Q: A tyrosine sits among hydrophobic side chains on the strands of the target, a DUF2116 family Zn-ribbon domain-containing protein from Sphingobacteriaceae. How does a 67-residue minibinder meet that surface?

The target is: MEKKFCLACSALIRGRSDKRFCDDGCRNAHNNKINSAPNNFVRHINTTLRRNRRILEGLLGNEKILKISRENLLKTGLDMDYFTNQLCNAKGQVYFFVYEFGYLSIERDHFLLVRQQLPLSVS

The starting binder is: SPFRLYLDFFSPLADIGATPAEVRRFYRQEMRSIERDRSLSRAEKREYRRGAREAHRIVMREVRRRQ

Predicted structure:
């Protein structure tokens, strides 16, 4: 009677009134999508972290430390809200690490980018 | 003071386990940056270079001790 549309692909469905999907493939895709919602959120965060890591790695190249202006760092699209951990050294400098690559604010609107070879101590 | 500025600026090199060669290269890059900075007067460049040189010496000593 009423037109029904597949919950997965939106195609017109004909058949039984209780039919929700074109076929088993569409049903499985829909169920996988719903059951994957928490994993998709985690995947988005992980994708953002990996992109941040790639940005920092690209800026550093083969160097272990690089000075960069805040303006130039932000132009890369680095999302400073997403990092894996913070470390504070004995001098009170706070590093934000995206895996092995870190950034820290320094004076005059600059950042230092670093590549960690050893764990940093927290005092 | 420029000395304290550069001590904080170079200290991460020791934290990340940089080699003496890497410390020396970063120091030379910063010295060139000071020389080319048109916003600094000649007197300010001298002051900044002096502070950077002293901070470099201290951080280099620490880096070598950790080897």
């Amino acid at each position: 009677m009423e037109k029904k549309f597949c919950l997965a692909c939106s195609a017109l469905i004909r058949g039984r009134s209780d039919k929700r999907f074109c076929d088993d493939g569409c049903r499985n895709a829909h169920n996988n999508k719903i059951n994957s919602a928490p994993n998709n959120f985690v995947r988005h965060i992980n994708t953002t972290l990996r992109r941040n890591r790639r940005i920092l790695e690209g800026l550093l190249g083969n160097e272990k430390i690089l000075k960069i202006s805040r303006e130039n760092l932000l132009k890369t699209g680095l999302d400073m809200d997403y990092f894996t951990n913070q470390l504070c050294n004995a001098k009170g400098q706070v590093y934000f690490f995206v895996y092995e690559f870190g950034y820290l604010s320094i004076e005059r609107d600059h950042f230092l980018l670093v590549r960690q070879q050893l764990p940093l101590s927290v005092s | 003071s420029p000395f304290r500025l550069y001590l904080d600026f170079f200290s991460p090199l020791a934290d990340i386990g940089a080699t003496p060669a890497e410390v020396r290269r970063f120091y030379r890059q910063e010295m060139r940056s000071i020389e080319r900075d048109r916003s600094l007067s000649r007197a300010e460049k001298r002051e900044y270079r002096r502070g950077a040189r002293e901070a470099h010496r201290i951080v280099m000593r620490e880096v070598r001790r950790r080897q």

A: Its first helix lays P12 against that tyrosine, target Y95, flanked by F9 and I16. Its second helix forms salt bridges with target E63, K64 and K67. All the structures and binding outcomes here are computed from modeled complexes, not measured.

Q: How does the binder mutant L5E+I58E rank against the start?

A: Far above it in predicted binding, so both mutations carry forward. Position 5, in helix 1, still touches target E107, now with a like charge, while position 58, in helix 3, has no lasting target contact either way. The contacts don't explain the gain.

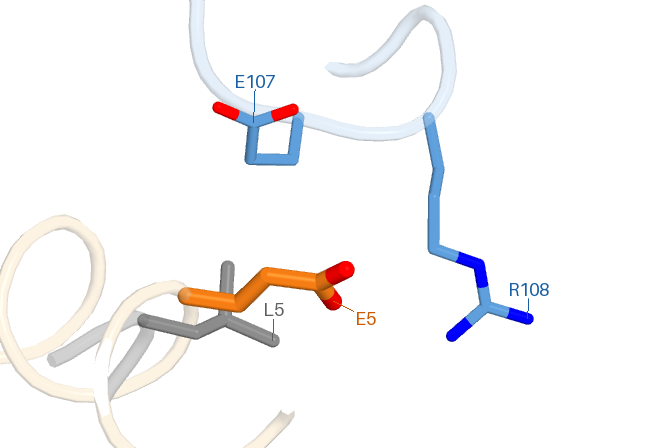
L5E near target E107 and R108, with the old side chain gray, the new one orange and target residues blue. The close-ups each come from a single predicted structure, whose polar contacts are dashed; the discussion ignores those that don't recur across predictions.

Q: Is E5Y+S11N+P12F+D15Y an upgrade on that?

A: No, a large predicted downgrade. The binder shifts, with F12 reaching target F97 and V114 instead of L104 and L112. N11 loses serine's hydrogen bond to target Q93, and Y15 loses aspartate's to N89 and Y95. The added rings may not fit the original arrangement.

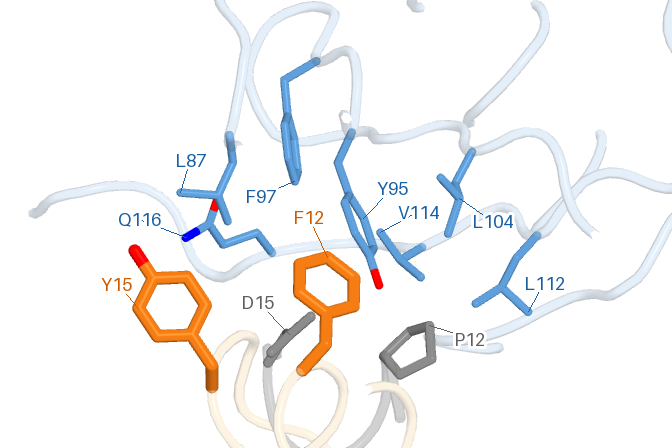
P12F and D15Y with target L87, Y95, F97 and V114.

Q: Does S11K+F26L disrupt association?

A: Yes, severely in the prediction, which cannot place the binder reliably. Lysine may be repelled by target K91, which S11 touches, and leucine offers target I65 less surface than F26 does from helix 2.

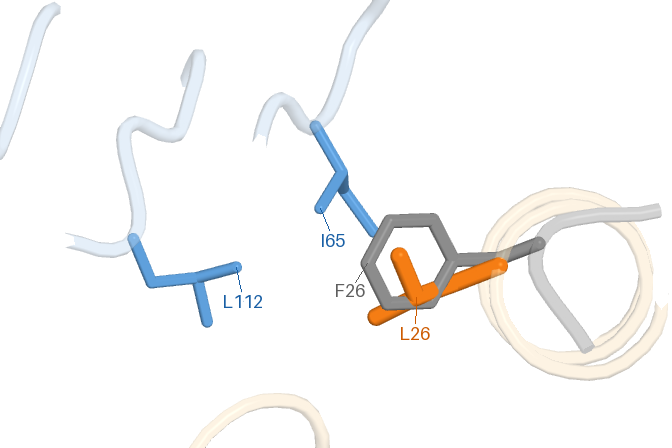
F26L with target I65 and L112.

Q: Where does F26L+L40E rank?

A: Far below the best design so far, as modeled. L26 still meets target I65, but loop residue 40 no longer grazes R108, and helix 1 loses contacts with target E107, I106 and K91. The F26 ring may help seat the whole binder.

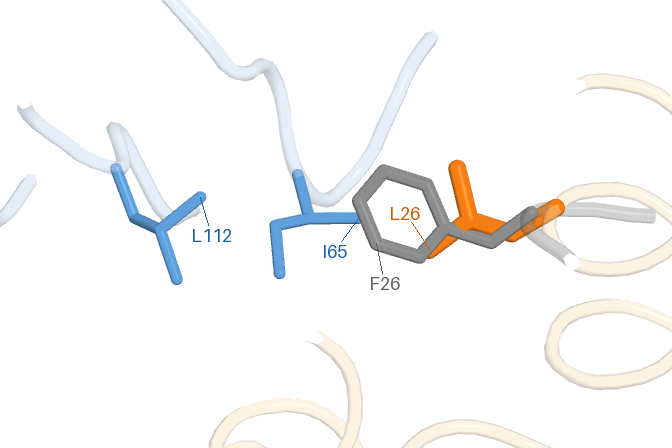
F26L beside target I65 and L112.

Q: Is E5L+S11T+P12T+I16E an improvement?

A: No, predicted binding is much worse, with no dependable docking. P12 normally rests on target Y95, L104 and L112, and I16 on K64 and V114. Polar replacements probably suit this largely nonpolar patch poorly.

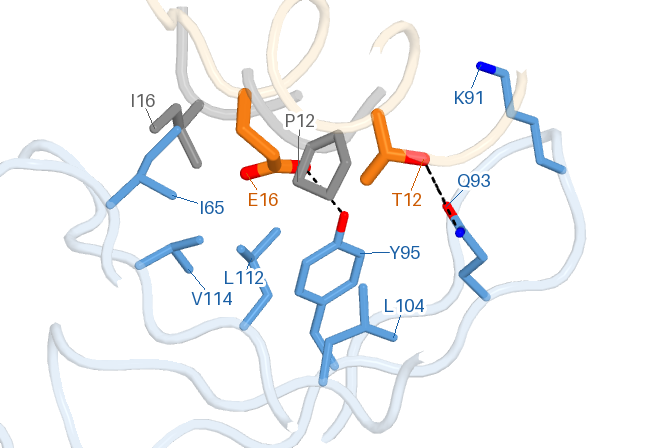
I16E and P12T with target Y95, L104, L112 and V114.

Q: Does E5R+F9D+D15H+E30Q disturb binding?

A: Yes, a heavy loss is predicted, and the binder's position becomes uncertain. The mutations remove the F9 ring from target K67, I106 and L112, the D15 carboxylate from N89 and Y95, and the E30 charge from K67. Any of these could matter.

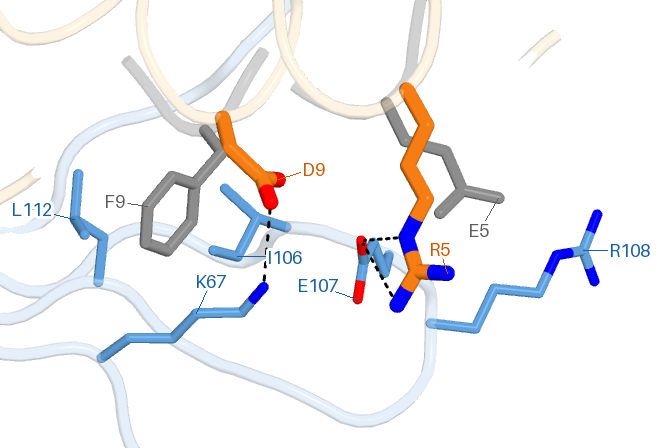
F9D and E5R with target K67, I106, E107 and L112.

Q: How does P12I+D15M+I16D+E22Y compare with the best design so far?

A: It is predicted to fall far below, without a trustworthy complex. Methionine cannot reproduce D15's hydrogen bonds, aspartate puts charge where I16 meets target V114, and tyrosine cannot form E22's salt bridge to target K64.

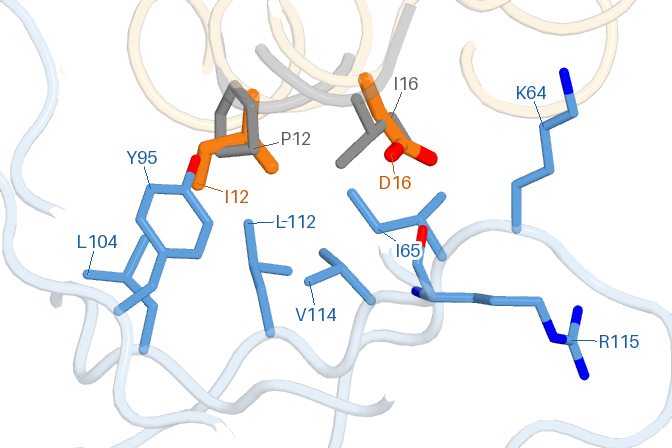
P12I and I16D with target K64, Y95, L112 and V114.

Q: Is D8I+S11N+I16Q+E30F an upgrade?

A: No, a steep computed downgrade, with no clear binding position. It changes both D8 and S11, which hydrogen-bond to target Q93, makes position 16 polar and removes the charge pairing with target K67. Their effects can't be separated.

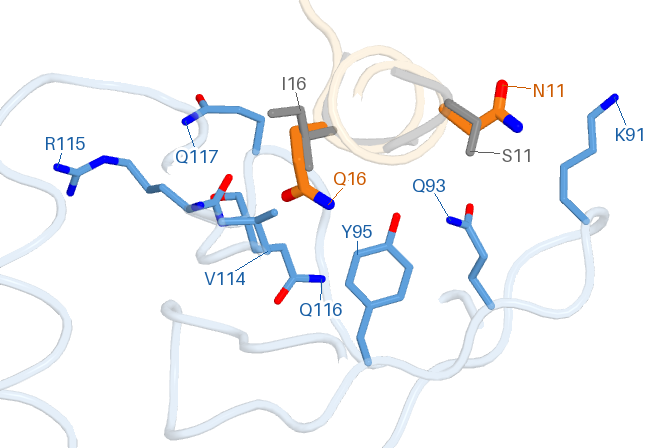
I16Q and S11N with target K91, Q93 and V114.

Q: Does E22I+Y48T disrupt association?

A: Yes, strongly in the model, which settles on no convincing arrangement. Isoleucine cannot pair with the charge of target K64, and threonine lacks the ring that Y48, in helix 3, lays against target R108. Both may be useful supports.

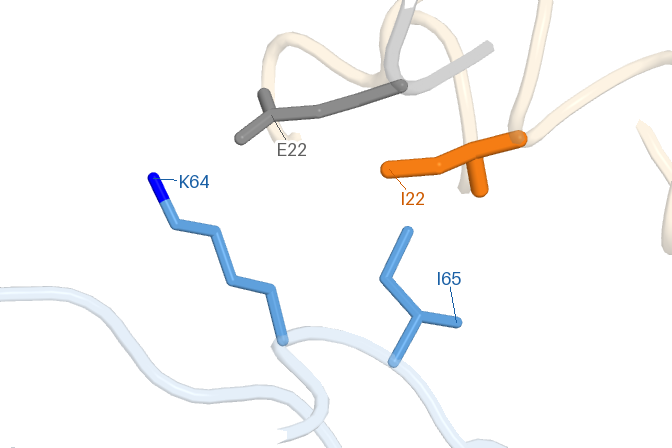
E22I with target K64 and I65.

Q: Where does E22D+Y48D rank?

A: Below the best design so far in predicted binding. D22 keeps the salt bridge to target K64, while D48 only brushes R108. Keeping that bridge may be why the loss is milder than with E22I+Y48T.

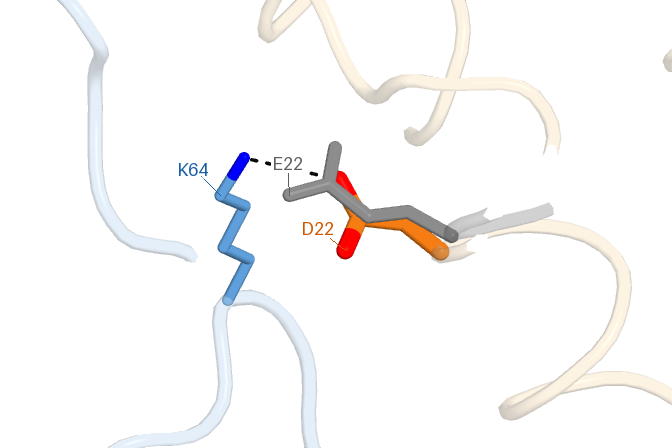
E22D with target K64.

Q: Is P12T+D15E+E22D+F26L a step up?

A: No, a long step down is predicted. The binder shifts, and T12 trades proline's hydrophobic contacts for a hydrogen bond to target Q93. E15 holds target N89 but loses Y95, L26 stays on I65, and D22 now makes no salt bridge. Even conservative changes seem able to add up to a poor fit.

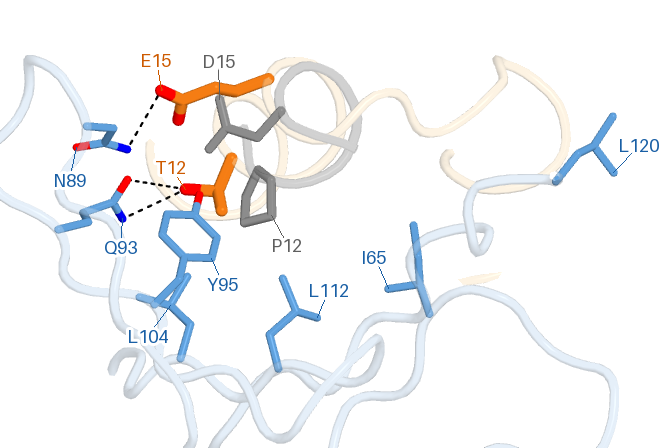
D15E and P12T with target N89, Q93 and Y95.

Q: Does F9Y+L40W interfere with binding?

A: Yes, predicted binding drops sharply, although W40 gains contact with target R108. Y9 keeps target K67 and I106 but loses L112. Its hydroxyl may be unwelcome beside that leucine, though the tryptophan could share the blame.

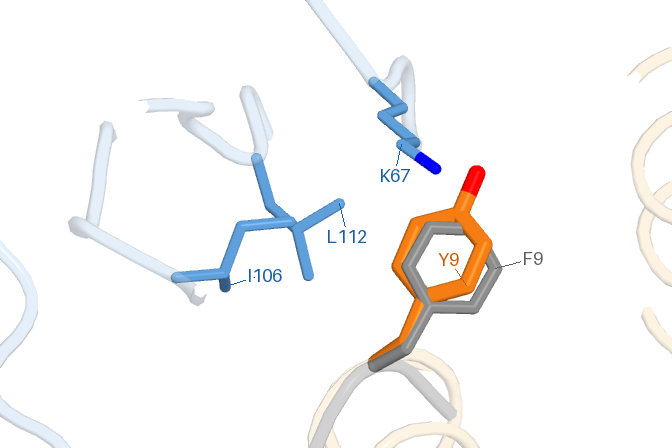
F9Y with target K67, I106 and L112.

Q: How does P12A+I16E rank?

A: Far below the best design so far, by prediction, and its placement is unresolved. Alanine offers target Y95 less surface than proline, and burying glutamate near target V114 would probably be costly.

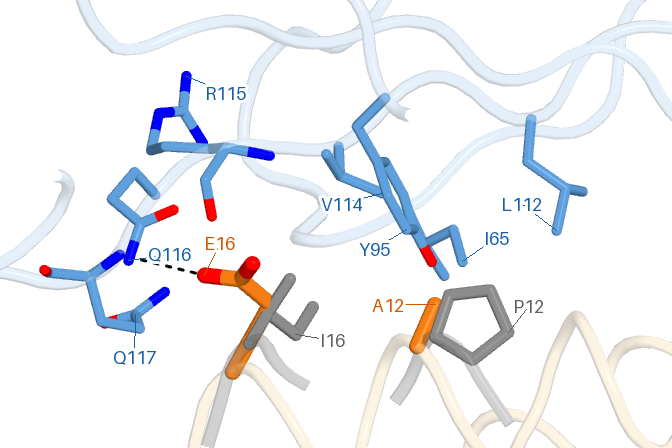
I16E and P12A with target Y95, L112 and V114.

Q: Is E5R+R25I an upgrade?

A: No, a predicted downgrade. R5 gains a salt bridge to target E107, but I25, in helix 2, gives up the one to E63, and F9 exchanges target L112 for E107. The new charge pair apparently doesn't repay those losses.

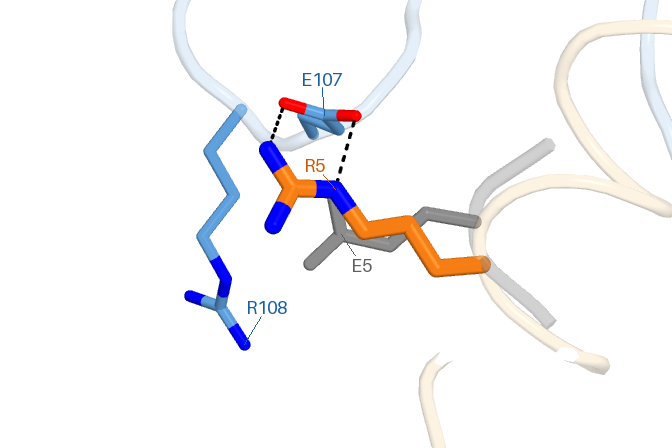
E5R with target E107 and R108.

Q: Does R4D+L13A disrupt association?

A: No, predicted association is greatly promoted, and both mutations join L5E+I58E. Position 4 has no persistent target contact before or after. A13 only skims target I65, where leucine sat against it, and F26 gains target L66. A smaller residue on helix 1 may let helix 2 settle closer, but the charge reversal could also contribute.

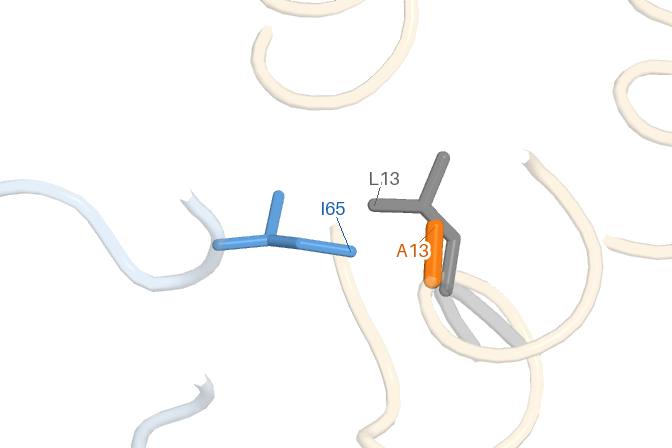
L13A with target I65.

Q: How does L7V+P12I rank against this new best design?

A: Far below it, as computed. V7 loses a faint contact with target K91. I12 still covers target Y95 and L112, but the hydrogen bonds from D8 and S11 to target Q93, and from D15 to N89, disappear. Proline's compact ring may keep these neighbors aligned.

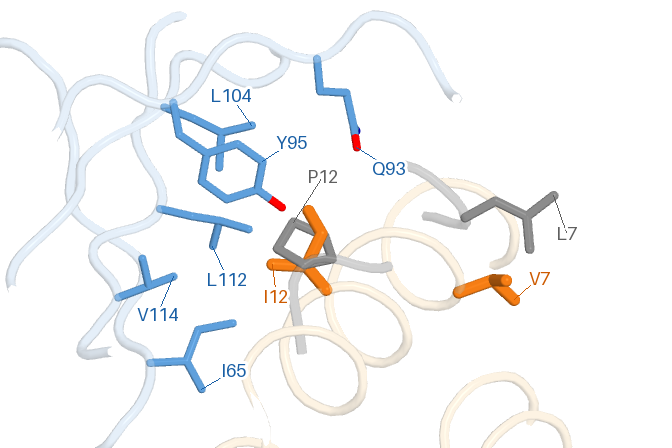
P12I and L7V with target Q93, Y95 and L112.

Q: Is S11T+I16M+Q29R+R66Q an upgrade?

A: Yes, a predicted upgrade, and all four are kept. M16 retains target K64 and V114 and adds Y95, F97 and Q116, plausibly because its flexible, nonpolar chain reaches farther. R29 lies against target E63 and L66, where glutamine hardly reached E63. T11 keeps target K91 but loses the hydrogen bond to Q93, and binder position 66 makes no stable contact either way. No single mutation can take the credit.

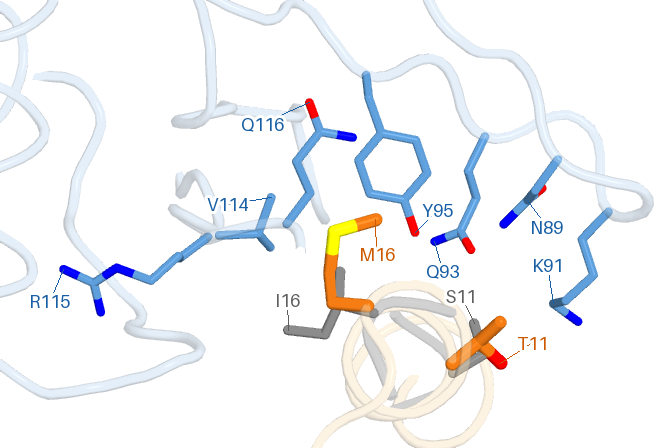
I16M and S11T with target K91, Y95, V114 and Q116.

Q: Which design is best overall?

A: The one carrying R4D+L5E+S11T+L13A+I16M+Q29R+I58E+R66Q, predicted to bind far better than the start, with a confidently modeled interface.

Its sequence is: SPFDEYLDFFTPAADMGATPAEVRRFYRREMRSIERDRSLSRAEKREYRRGAREAHREVMREVRRQQ

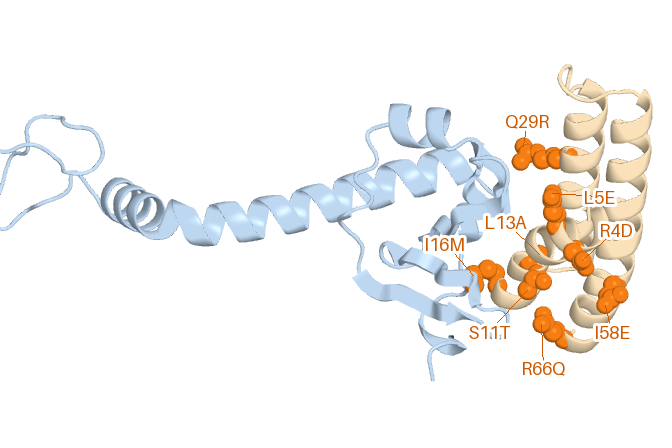
The whole complex, with the target pale blue, the binder pale orange and side chains changed from the start as orange spheres.

Q: What does this target want from a binder?

A: The predictions favor a nonpolar center: binder F9 on target I106 and L112, P12 on Y95, L104 and L112, M16 across Y95, F97 and V114, and F26 on I65, L66 and L112. A small residue at binder position 13 appears to suit this arrangement.

Around it they favor matched polar partners. Binder D15 hydrogen-bonds to target N89 and Y95. The binder's acidic E5, D8, E22 and E30 pair with target R108, K91, K64 and K67 respectively, and its R25 pairs with target E63.

They disfavor replacing P12, making position 16 polar or acidic, changing either interface phenylalanine or D15, and removing the salt bridges of helix 2. Each of those changes comes bundled with others, so the cautions are inferences, best supported at positions 12 and 16, where several different mutants agree.